A tryptophan, with its broad indole ring, stands out on one helix of the target, a HEAT repeats family protein from Rickettsia. The binder is a nanobody.

Target sequence: MLVNEEEFKKQPDVINLPEWEKSFYYIINVAHYENYDDAMNCIIKNLNNPEELIQAAALQALGILAYRFSNIKKN

Starting nanobody: QVQLAETGGGLVQPGGARTLSCAASESISNFLAMGWYRQAPGKPRELVAEITKFGRTNYGDSLKGRFTISRDNAANTVNLQMNNLAPEDTALYYCNARRYTTGGRQEYWGQGTQVTVSS

Predicted starting complex, target first:
């Protein structure tokens, strides 16, 4: 289950970032720390987001997730 | 280690203009955002302007309309054009750059360049 985005945005290292960066960082954080299925679902929802910065976050997150789980596919 | 180098500071008369430049030791395309912060003596550091790799800009609340941030990919710099300078703009101006990697959020600062507006 994904970390709640509103709670993420209130964390000390996030709360003072610009709003666009809070959203970007949330998606990146999902790719770093959530399980594969939850992270992939979040990424897929954002790959065609009309906001260019959010689309970029999803693309970068996809690369992070692929890196984290690359050895799973080899088996 | 990423190095950021500010240039363009100095003394300027009220009403004058100045361009600050920030050069990076690697391609500026490697950063999600770059920008300028400033700190006057006895005051907290504040955002002046930032620009993302996609060209989106944000300005500090009191600074809109007088300052313009831009990227120069050919020179590999991020530039701050400051117009109609006033004594309250006197501060140490810092370049900032940030990106996200497998190691998390990475943030870099220059040493700063002094802008002094004489009254």
């Amino acid at each position: 289950m994904l970390v709640n985005e509103e709670e993420f945005k209130k964390q000390p290292d996030v709360i003072n970032l610009p709003e666009w960066e809070k959203s970007f960082y949330y998606i990146i954080n999902v790719a770093h720390y959530e399980n594969y299925d939850d992270a992939m679902n979040c990424i897929i929802k954002n790959l065609n987001n009309p906001e260019e910065l959010i689309q970029a976050a999803a693309l970068q997150a996809l690369g992070i997730l692929a890196y984290r789980f690359s050895n799973i596919k080899k088996n | 280690q990423v190095q950021l180098a500010e240039t363009g500071g100095g003394l300027v008369q009220p009403g004058g203009a100045r361009t600050l430049s920030c050069a990076a030791s690697e391609s500026i395309s490697n950063f999600l955002a770059m920008g300028w912060y400033r700190q006057a003596p006895g005051k907290p550091r504040e955002l002046v302007a930032e620009i993302t790799k996609f060209g989106r800009t944000n300005y500090g609340d009191s600074l809109k309309g007088r300052f313009t941030i831009s990227r120069d990919n050919a020179a590999n710099t991020v530039n701050l054009q400051m117009n109609n300078l006033a004594p309250e703009d006197t501060a140490l101006y810092y370049c900032n750059a940030r990106r996200y990697t497998t190691g998390g959020r990475q943030e870099y600062w220059g040493q700063g360049t002094q802008v002094t507006v004489s009254s």

All structures and outcomes here are computed, with each effect judged by comparing predicted interfaces and none by experiment. Every variant is built on, and compared with, the best design so far, called the parent sequence. Substitutions are always in the nanobody, which is numbered sequentially rather than by an antibody scheme.

Problem: The starting nanobody has no reliable placement on the target, so none of its contacts can be assigned. What does Y100→R do in CDR3?

Solution: It is predicted to be neutral, and the parent sequence stays. The arginine forms a salt bridge with target D13, but this pairing brings no overall advantage over tyrosine.

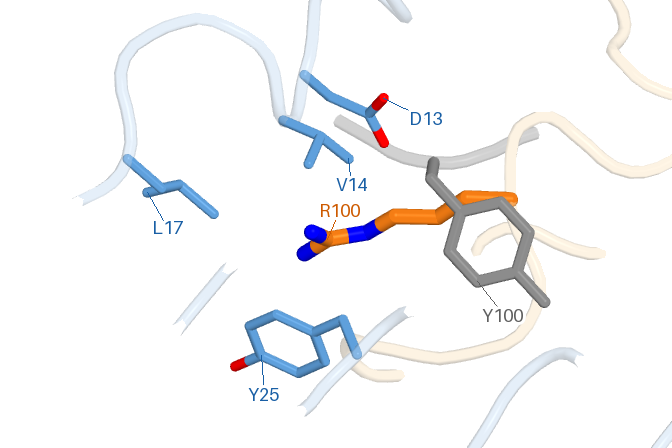
Y100→R near target D13, V14, L17 and Y25, with the parent overlaid on the variant's pose, the old side chain gray, the new one orange and target residues blue. In every panel, a dashed line is a polar contact in that particular model; the description keeps to bonds found in a majority of the models.

Problem: How does Y100→K fare at the same CDR3 position, where tyrosine has no known partner?

Solution: Predicted affinity is lower, and the variant finds no definite position. Lysine shares arginine's charge, so positive charge alone seems insufficient here.

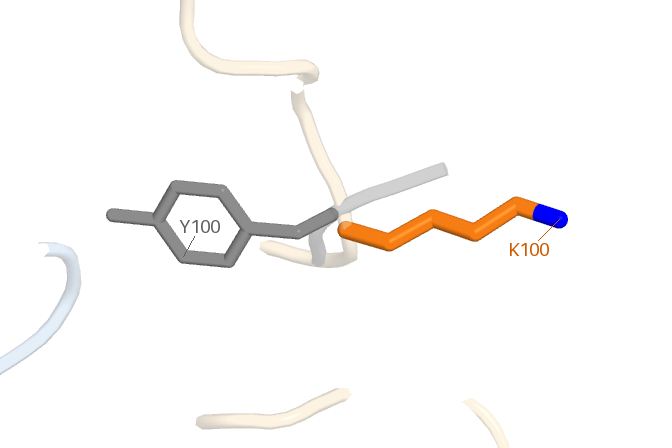
Y100→K, with the parent overlaid and no target residue near enough to draw.

Problem: R56 in CDR2 and R105 in CDR3 have no assigned contacts. What follows from R56→I + R105→W?

Solution: The pair is predicted to be deleterious. Two positive charges give way to hydrophobic groups, but with the placement still uncertain, neither change can be singled out.

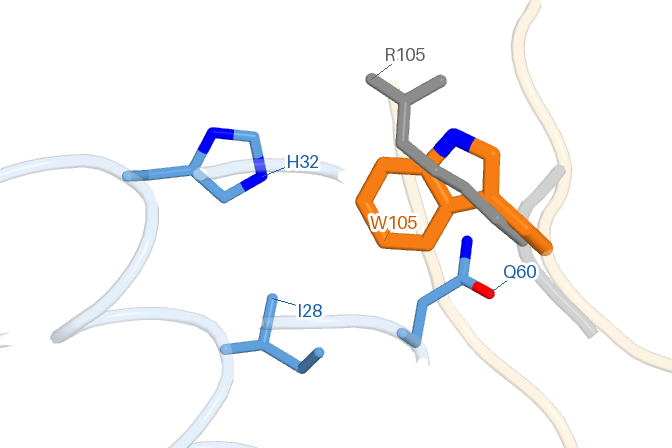
R105→W near target I28, H32 and Q60, with the parent overlaid.

Problem: What happens when Y100→V puts a short, branched side chain in place of the CDR3 ring, whose contacts are unresolved?

Solution: The variant has lower predicted affinity and no dependable pose. Valine lacks tyrosine's reach and hydroxyl, though no contacts show whether either matters.

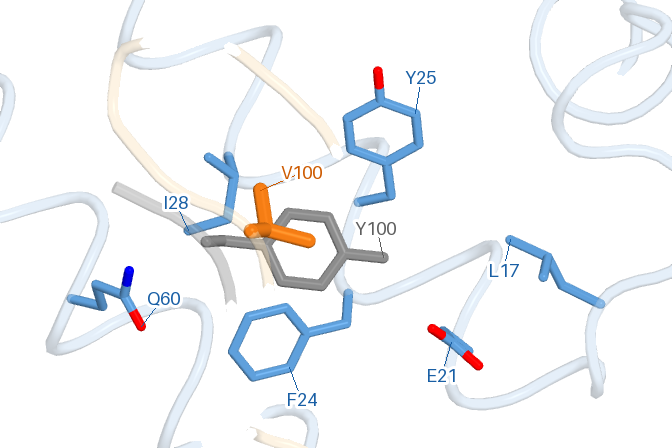
Y100→V among target L17, E21, F24, Y25, I28 and Q60.

Problem: R98 in CDR3 also lacks an established partner. What is the effect of R98→A?

Solution: This substitution is predicted to be deleterious. Docking remains ambiguous, so a useful role for the long, charged side chain is only an inference.

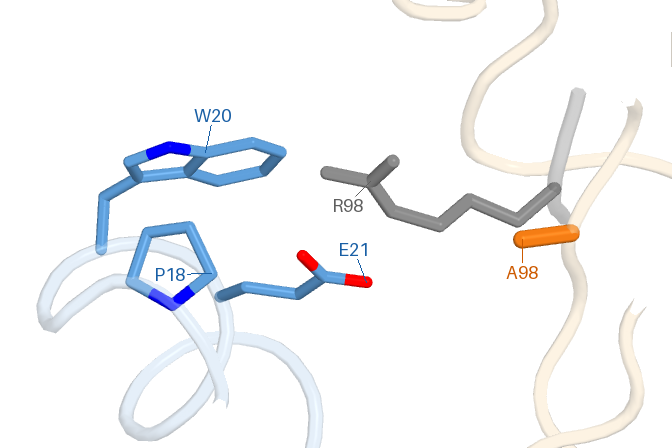
R98→A near target P18, W20 and E21.

Problem: A33→V + Y100→W enlarges one side chain in CDR1 and one in CDR3, neither with known contacts. How does the variant compare?

Solution: Its predicted affinity is lower. The added bulk does not settle the nanobody on the target, and the two effects cannot be separated.

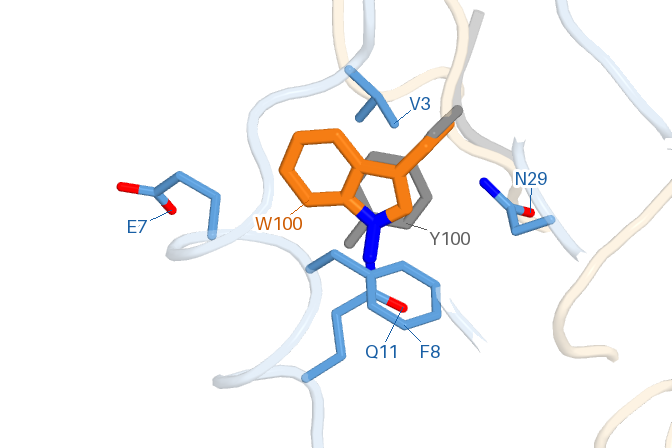
Y100→W near target V3, E7, F8, Q11 and N29, with the parent overlaid.

Problem: What does L32→S + R56→V do to CDR1 and CDR2, where the old residues have no defined partners?

Solution: Together they are predicted to be deleterious. A hydrophobic side chain and a positive charge are lost, but no trustworthy structure shows which counts.

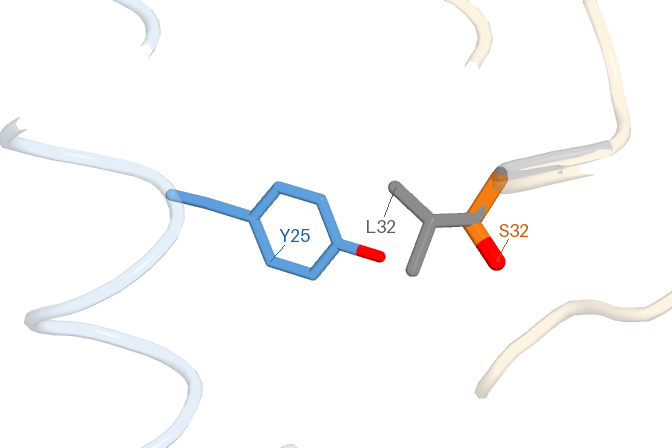
L32→S near target Y25, with the parent overlaid.

Problem: E50→D + N58→A + G103→A shortens two CDR2 side chains and adds a methyl in CDR3, all at positions without assigned contacts. What results?

Solution: The combination is predicted to be beneficial and becomes the parent sequence. The nanobody now takes a defined position, with D50 grazing target W20 and neither alanine making a lasting contact. The shorter acid may leave room for the tryptophan, or the alanines may alter loop shape, but no substitution can take sole credit.

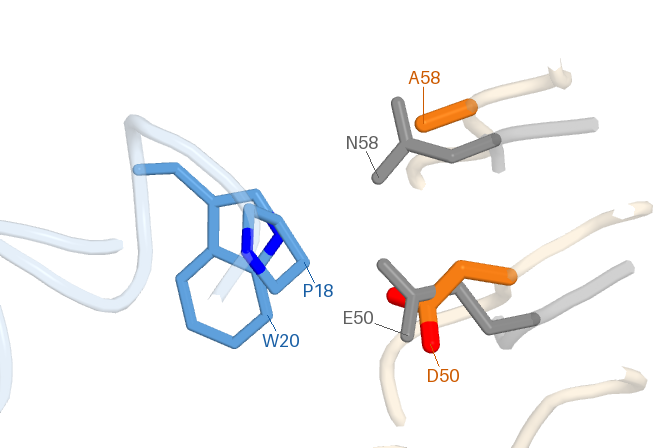
E50→D and N58→A, shown with target P18 and W20.

Problem: In this parent, A33 of CDR1 lies against target W20. What does A33→Y do?

Solution: Predicted affinity is much lower, and the defined pose disappears. A tyrosine probably cannot fit where a methyl group meets the indole.

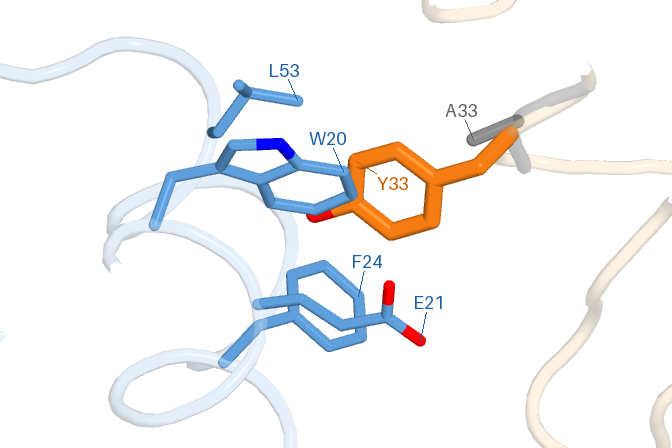
A33→Y overlaid on the parent's pose, near target W20, E21, F24 and L53.

Problem: D50 in CDR2 only brushes target W20. What is the effect of D50→A?

Solution: It is predicted to be strongly deleterious, leaving the placement uncertain. So light a contact does not explain the loss. The carboxylate may help organize the nanobody's own binding face.

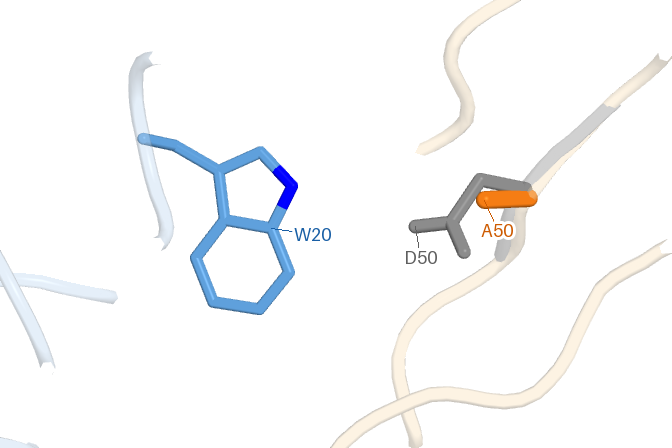
D50→A overlaid on the parent's pose, beside target W20.

Problem: F54 in CDR2 rests on target L53 and A56. Y100 in CDR3 nestles among target E21, F24, Y25 and I28, hydrogen bonds to E21 and makes a backbone hydrogen bond to Q60. How does F54→M + Y100→Q fare?

Solution: Predicted affinity falls sharply, and no clear pose survives. Glutamine can hydrogen bond but cannot fill a hydrophobic patch as a ring does. That is a plausible cause, although the methionine may contribute.

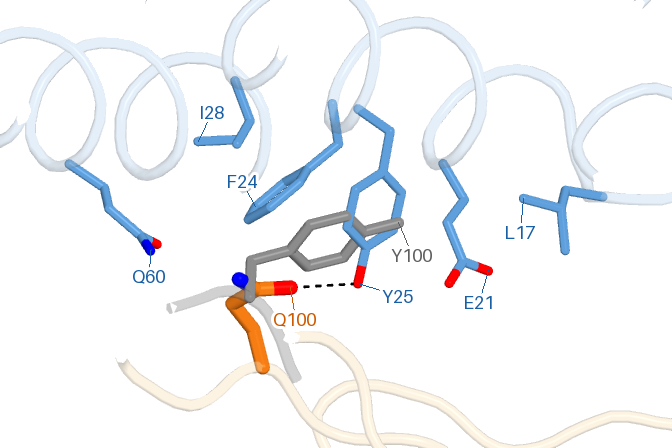
Y100→Q among target L17, E21, F24, Y25, I28 and Q60.

Problem: In CDR2, D50 skims target W20, while T52 contacts target W20 and L53. R98 in CDR3 lies against target E21 and forms a salt bridge with it. What follows from D50→G + T52→M + R98→N?

Solution: The set is predicted to be strongly deleterious, and docking becomes ambiguous. Losing the aspartate, crowding the tryptophan and breaking the charge pair could each be responsible.

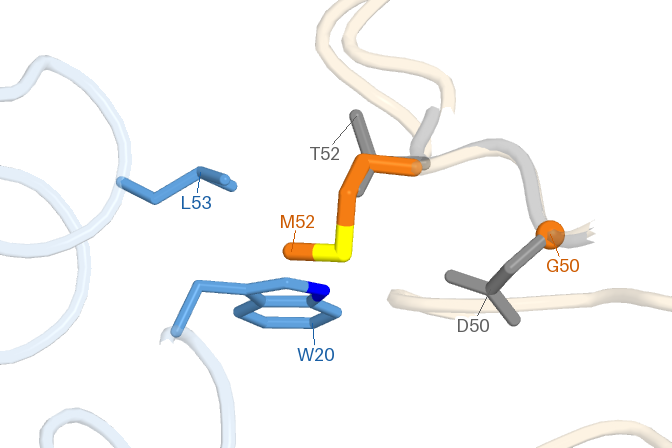
T52→M and D50→G overlaid on the parent's pose, near target W20 and L53.

Problem: What does A33→V do by itself, where the CDR1 alanine meets target W20?

Solution: Predicted affinity is lower, and the pose is no longer dependable. The loss is smaller than with tyrosine, consistent with a tight space that penalizes added bulk.

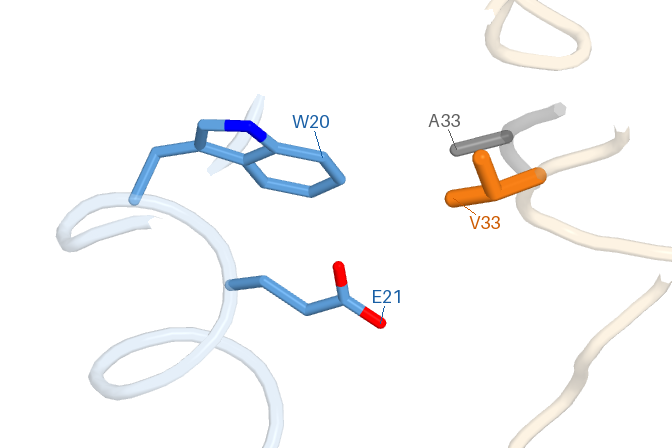
A33→V beside target W20 and E21.

Problem: L32 in CDR1 leans on target W20 and F24, D50 grazes target W20, and R98 pairs with target E21. What comes of L32→P + D50→G + R98→K?

Solution: This variant has far lower predicted affinity and no settled position. Lysine retains the charge, but proline may distort CDR1 and reduce contact with the aromatic rings, while glycine again removes the aspartate. Their shares are unknown.

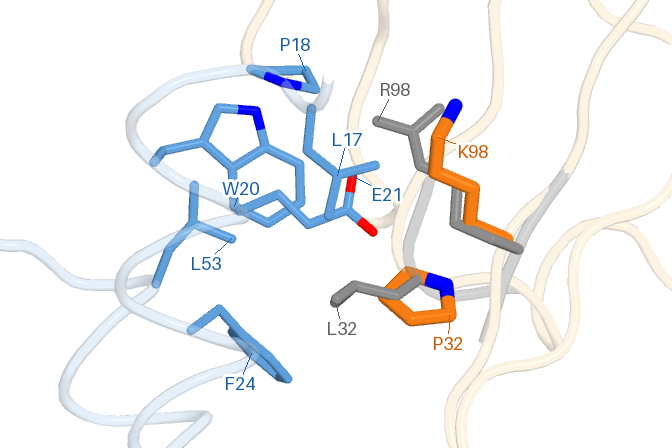
R98→K and L32→P overlaid on the parent's pose, near target W20, E21 and F24.

Problem: D50→N + F54→Y + Y100→F makes three conservative changes. D50 borders target W20, F54 touches target L53 and A56, and Y100 sits by target F24, Y25 and I28 while hydrogen bonding to E21. What is the outcome?

Solution: The trio is predicted to be strongly deleterious, and the nanobody loses its defined placement. The shapes change little, which suggests that polar details matter, perhaps the charge of D50 or the hydroxyl of Y100.

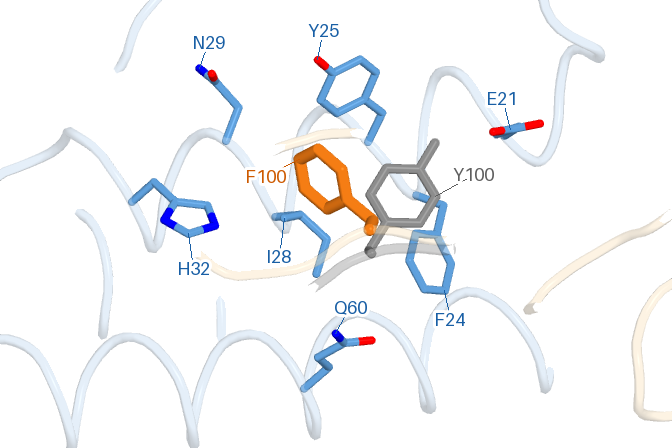
Y100→F overlaid on the parent's pose, near target E21, F24, Y25, I28 and Q60.

Problem: F54 in CDR2 covers target L53 and A56, and T102 in CDR3 just reaches target H32 and I64. What does F54→N + T102→L do?

Solution: Predicted affinity is much higher, and this variant becomes the parent sequence. L102 settles against target I64, while N54 has no persistent partner. In the framework, Y37 gains a hydrogen bond to the backbone of target N16, and L47 meets target P18. T52 leaves target L53, and R98 loses its close packing with target E21.

Leucine suits a hydrophobic neighbor, and removing the phenyl ring may let the nanobody shift toward the target's loop. Neither substitution is tested alone.

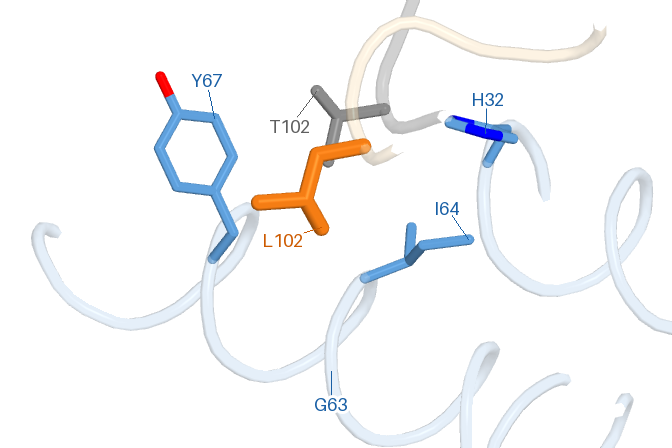
T102→L near target H32, G63, I64 and Y67.

Problem: R56 in CDR2 forms a salt bridge with target E51 and lies along target L53. What happens with R56→F?

Solution: The substitution is predicted to be deleterious. F56 touches target W20 and L53 but cannot pair with the glutamate. New contacts appear, including hydrogen bonds from D50 to target W20 and from T101, through backbone, to target H32. However, Y37 loses its bond to target N16, and D50 leaves target P18. The lost charge pair and loop contacts apparently outweigh the gains.

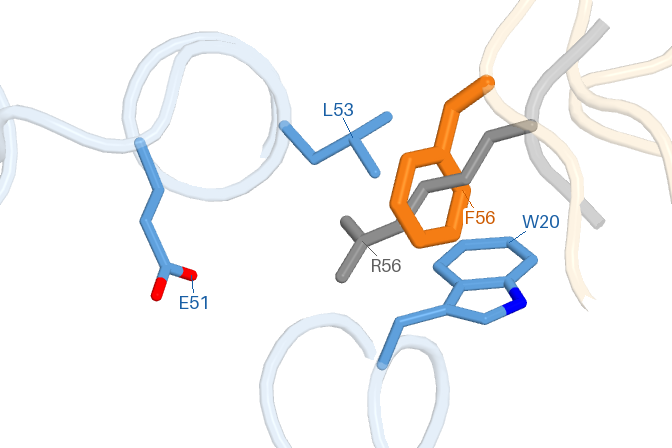
R56→F near target W20, E51 and L53.

Problem: G104 in CDR3 makes glancing contact with target H32. How does G104→S fare?

Solution: It is predicted to be beneficial and is carried forward. Serine touches the histidine just as lightly, but T101 gains a backbone hydrogen bond to target Q60, and L102 now also lies against target G63. The benefit is probably indirect, with the less flexible serine steadying CDR3 against the helix.

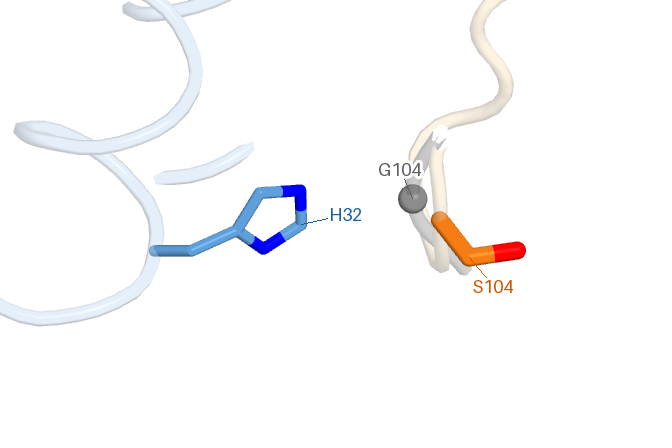
G104→S beside target H32.

The best design overall carries E50→D + F54→N + N58→A + T102→L + G103→A + G104→S. Its modelled interface is well defined, and its predicted affinity is much higher than that of the starting nanobody.

Final nanobody: QVQLAETGGGLVQPGGARTLSCAASESISNFLAMGWYRQAPGKPRELVADITKNGRTAYGDSLKGRFTISRDNAANTVNLQMNNLAPEDTALYYCNARRYTLASRQEYWGQGTQVTVSS

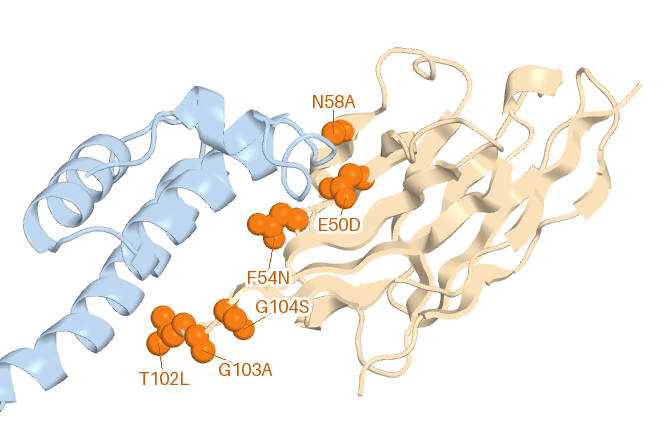
The final complex, with the target pale blue, the nanobody pale orange and side chains that differ from the start as orange spheres.

The predictions favor a binder that fits closely around target W20, using L32, T52 and a small residue at position 33, where alanine outperforms valine and tyrosine. They favor tyrosine at binder position 100, whose ring meets target F24, Y25 and I28 and whose hydroxyl can bond to target E21. The target's acids suit arginines, with R98 and R105 pairing with E21, and R56 with E51.

At the edges, the preferred design places hydrophobic L102 against target G63 and I64, together with a small polar residue at binder position 54, and has serine rather than glycine at 104. Framework residues Y37, R45 and L47 hold the target loop at N16 and P18, and D50 also meets that proline.

The changes to avoid, on these predictions, are added bulk at binder position 33, replacement of D50 or Y100, and loss of the arginines facing the target's glutamates, even in exchange for more hydrophobic contact.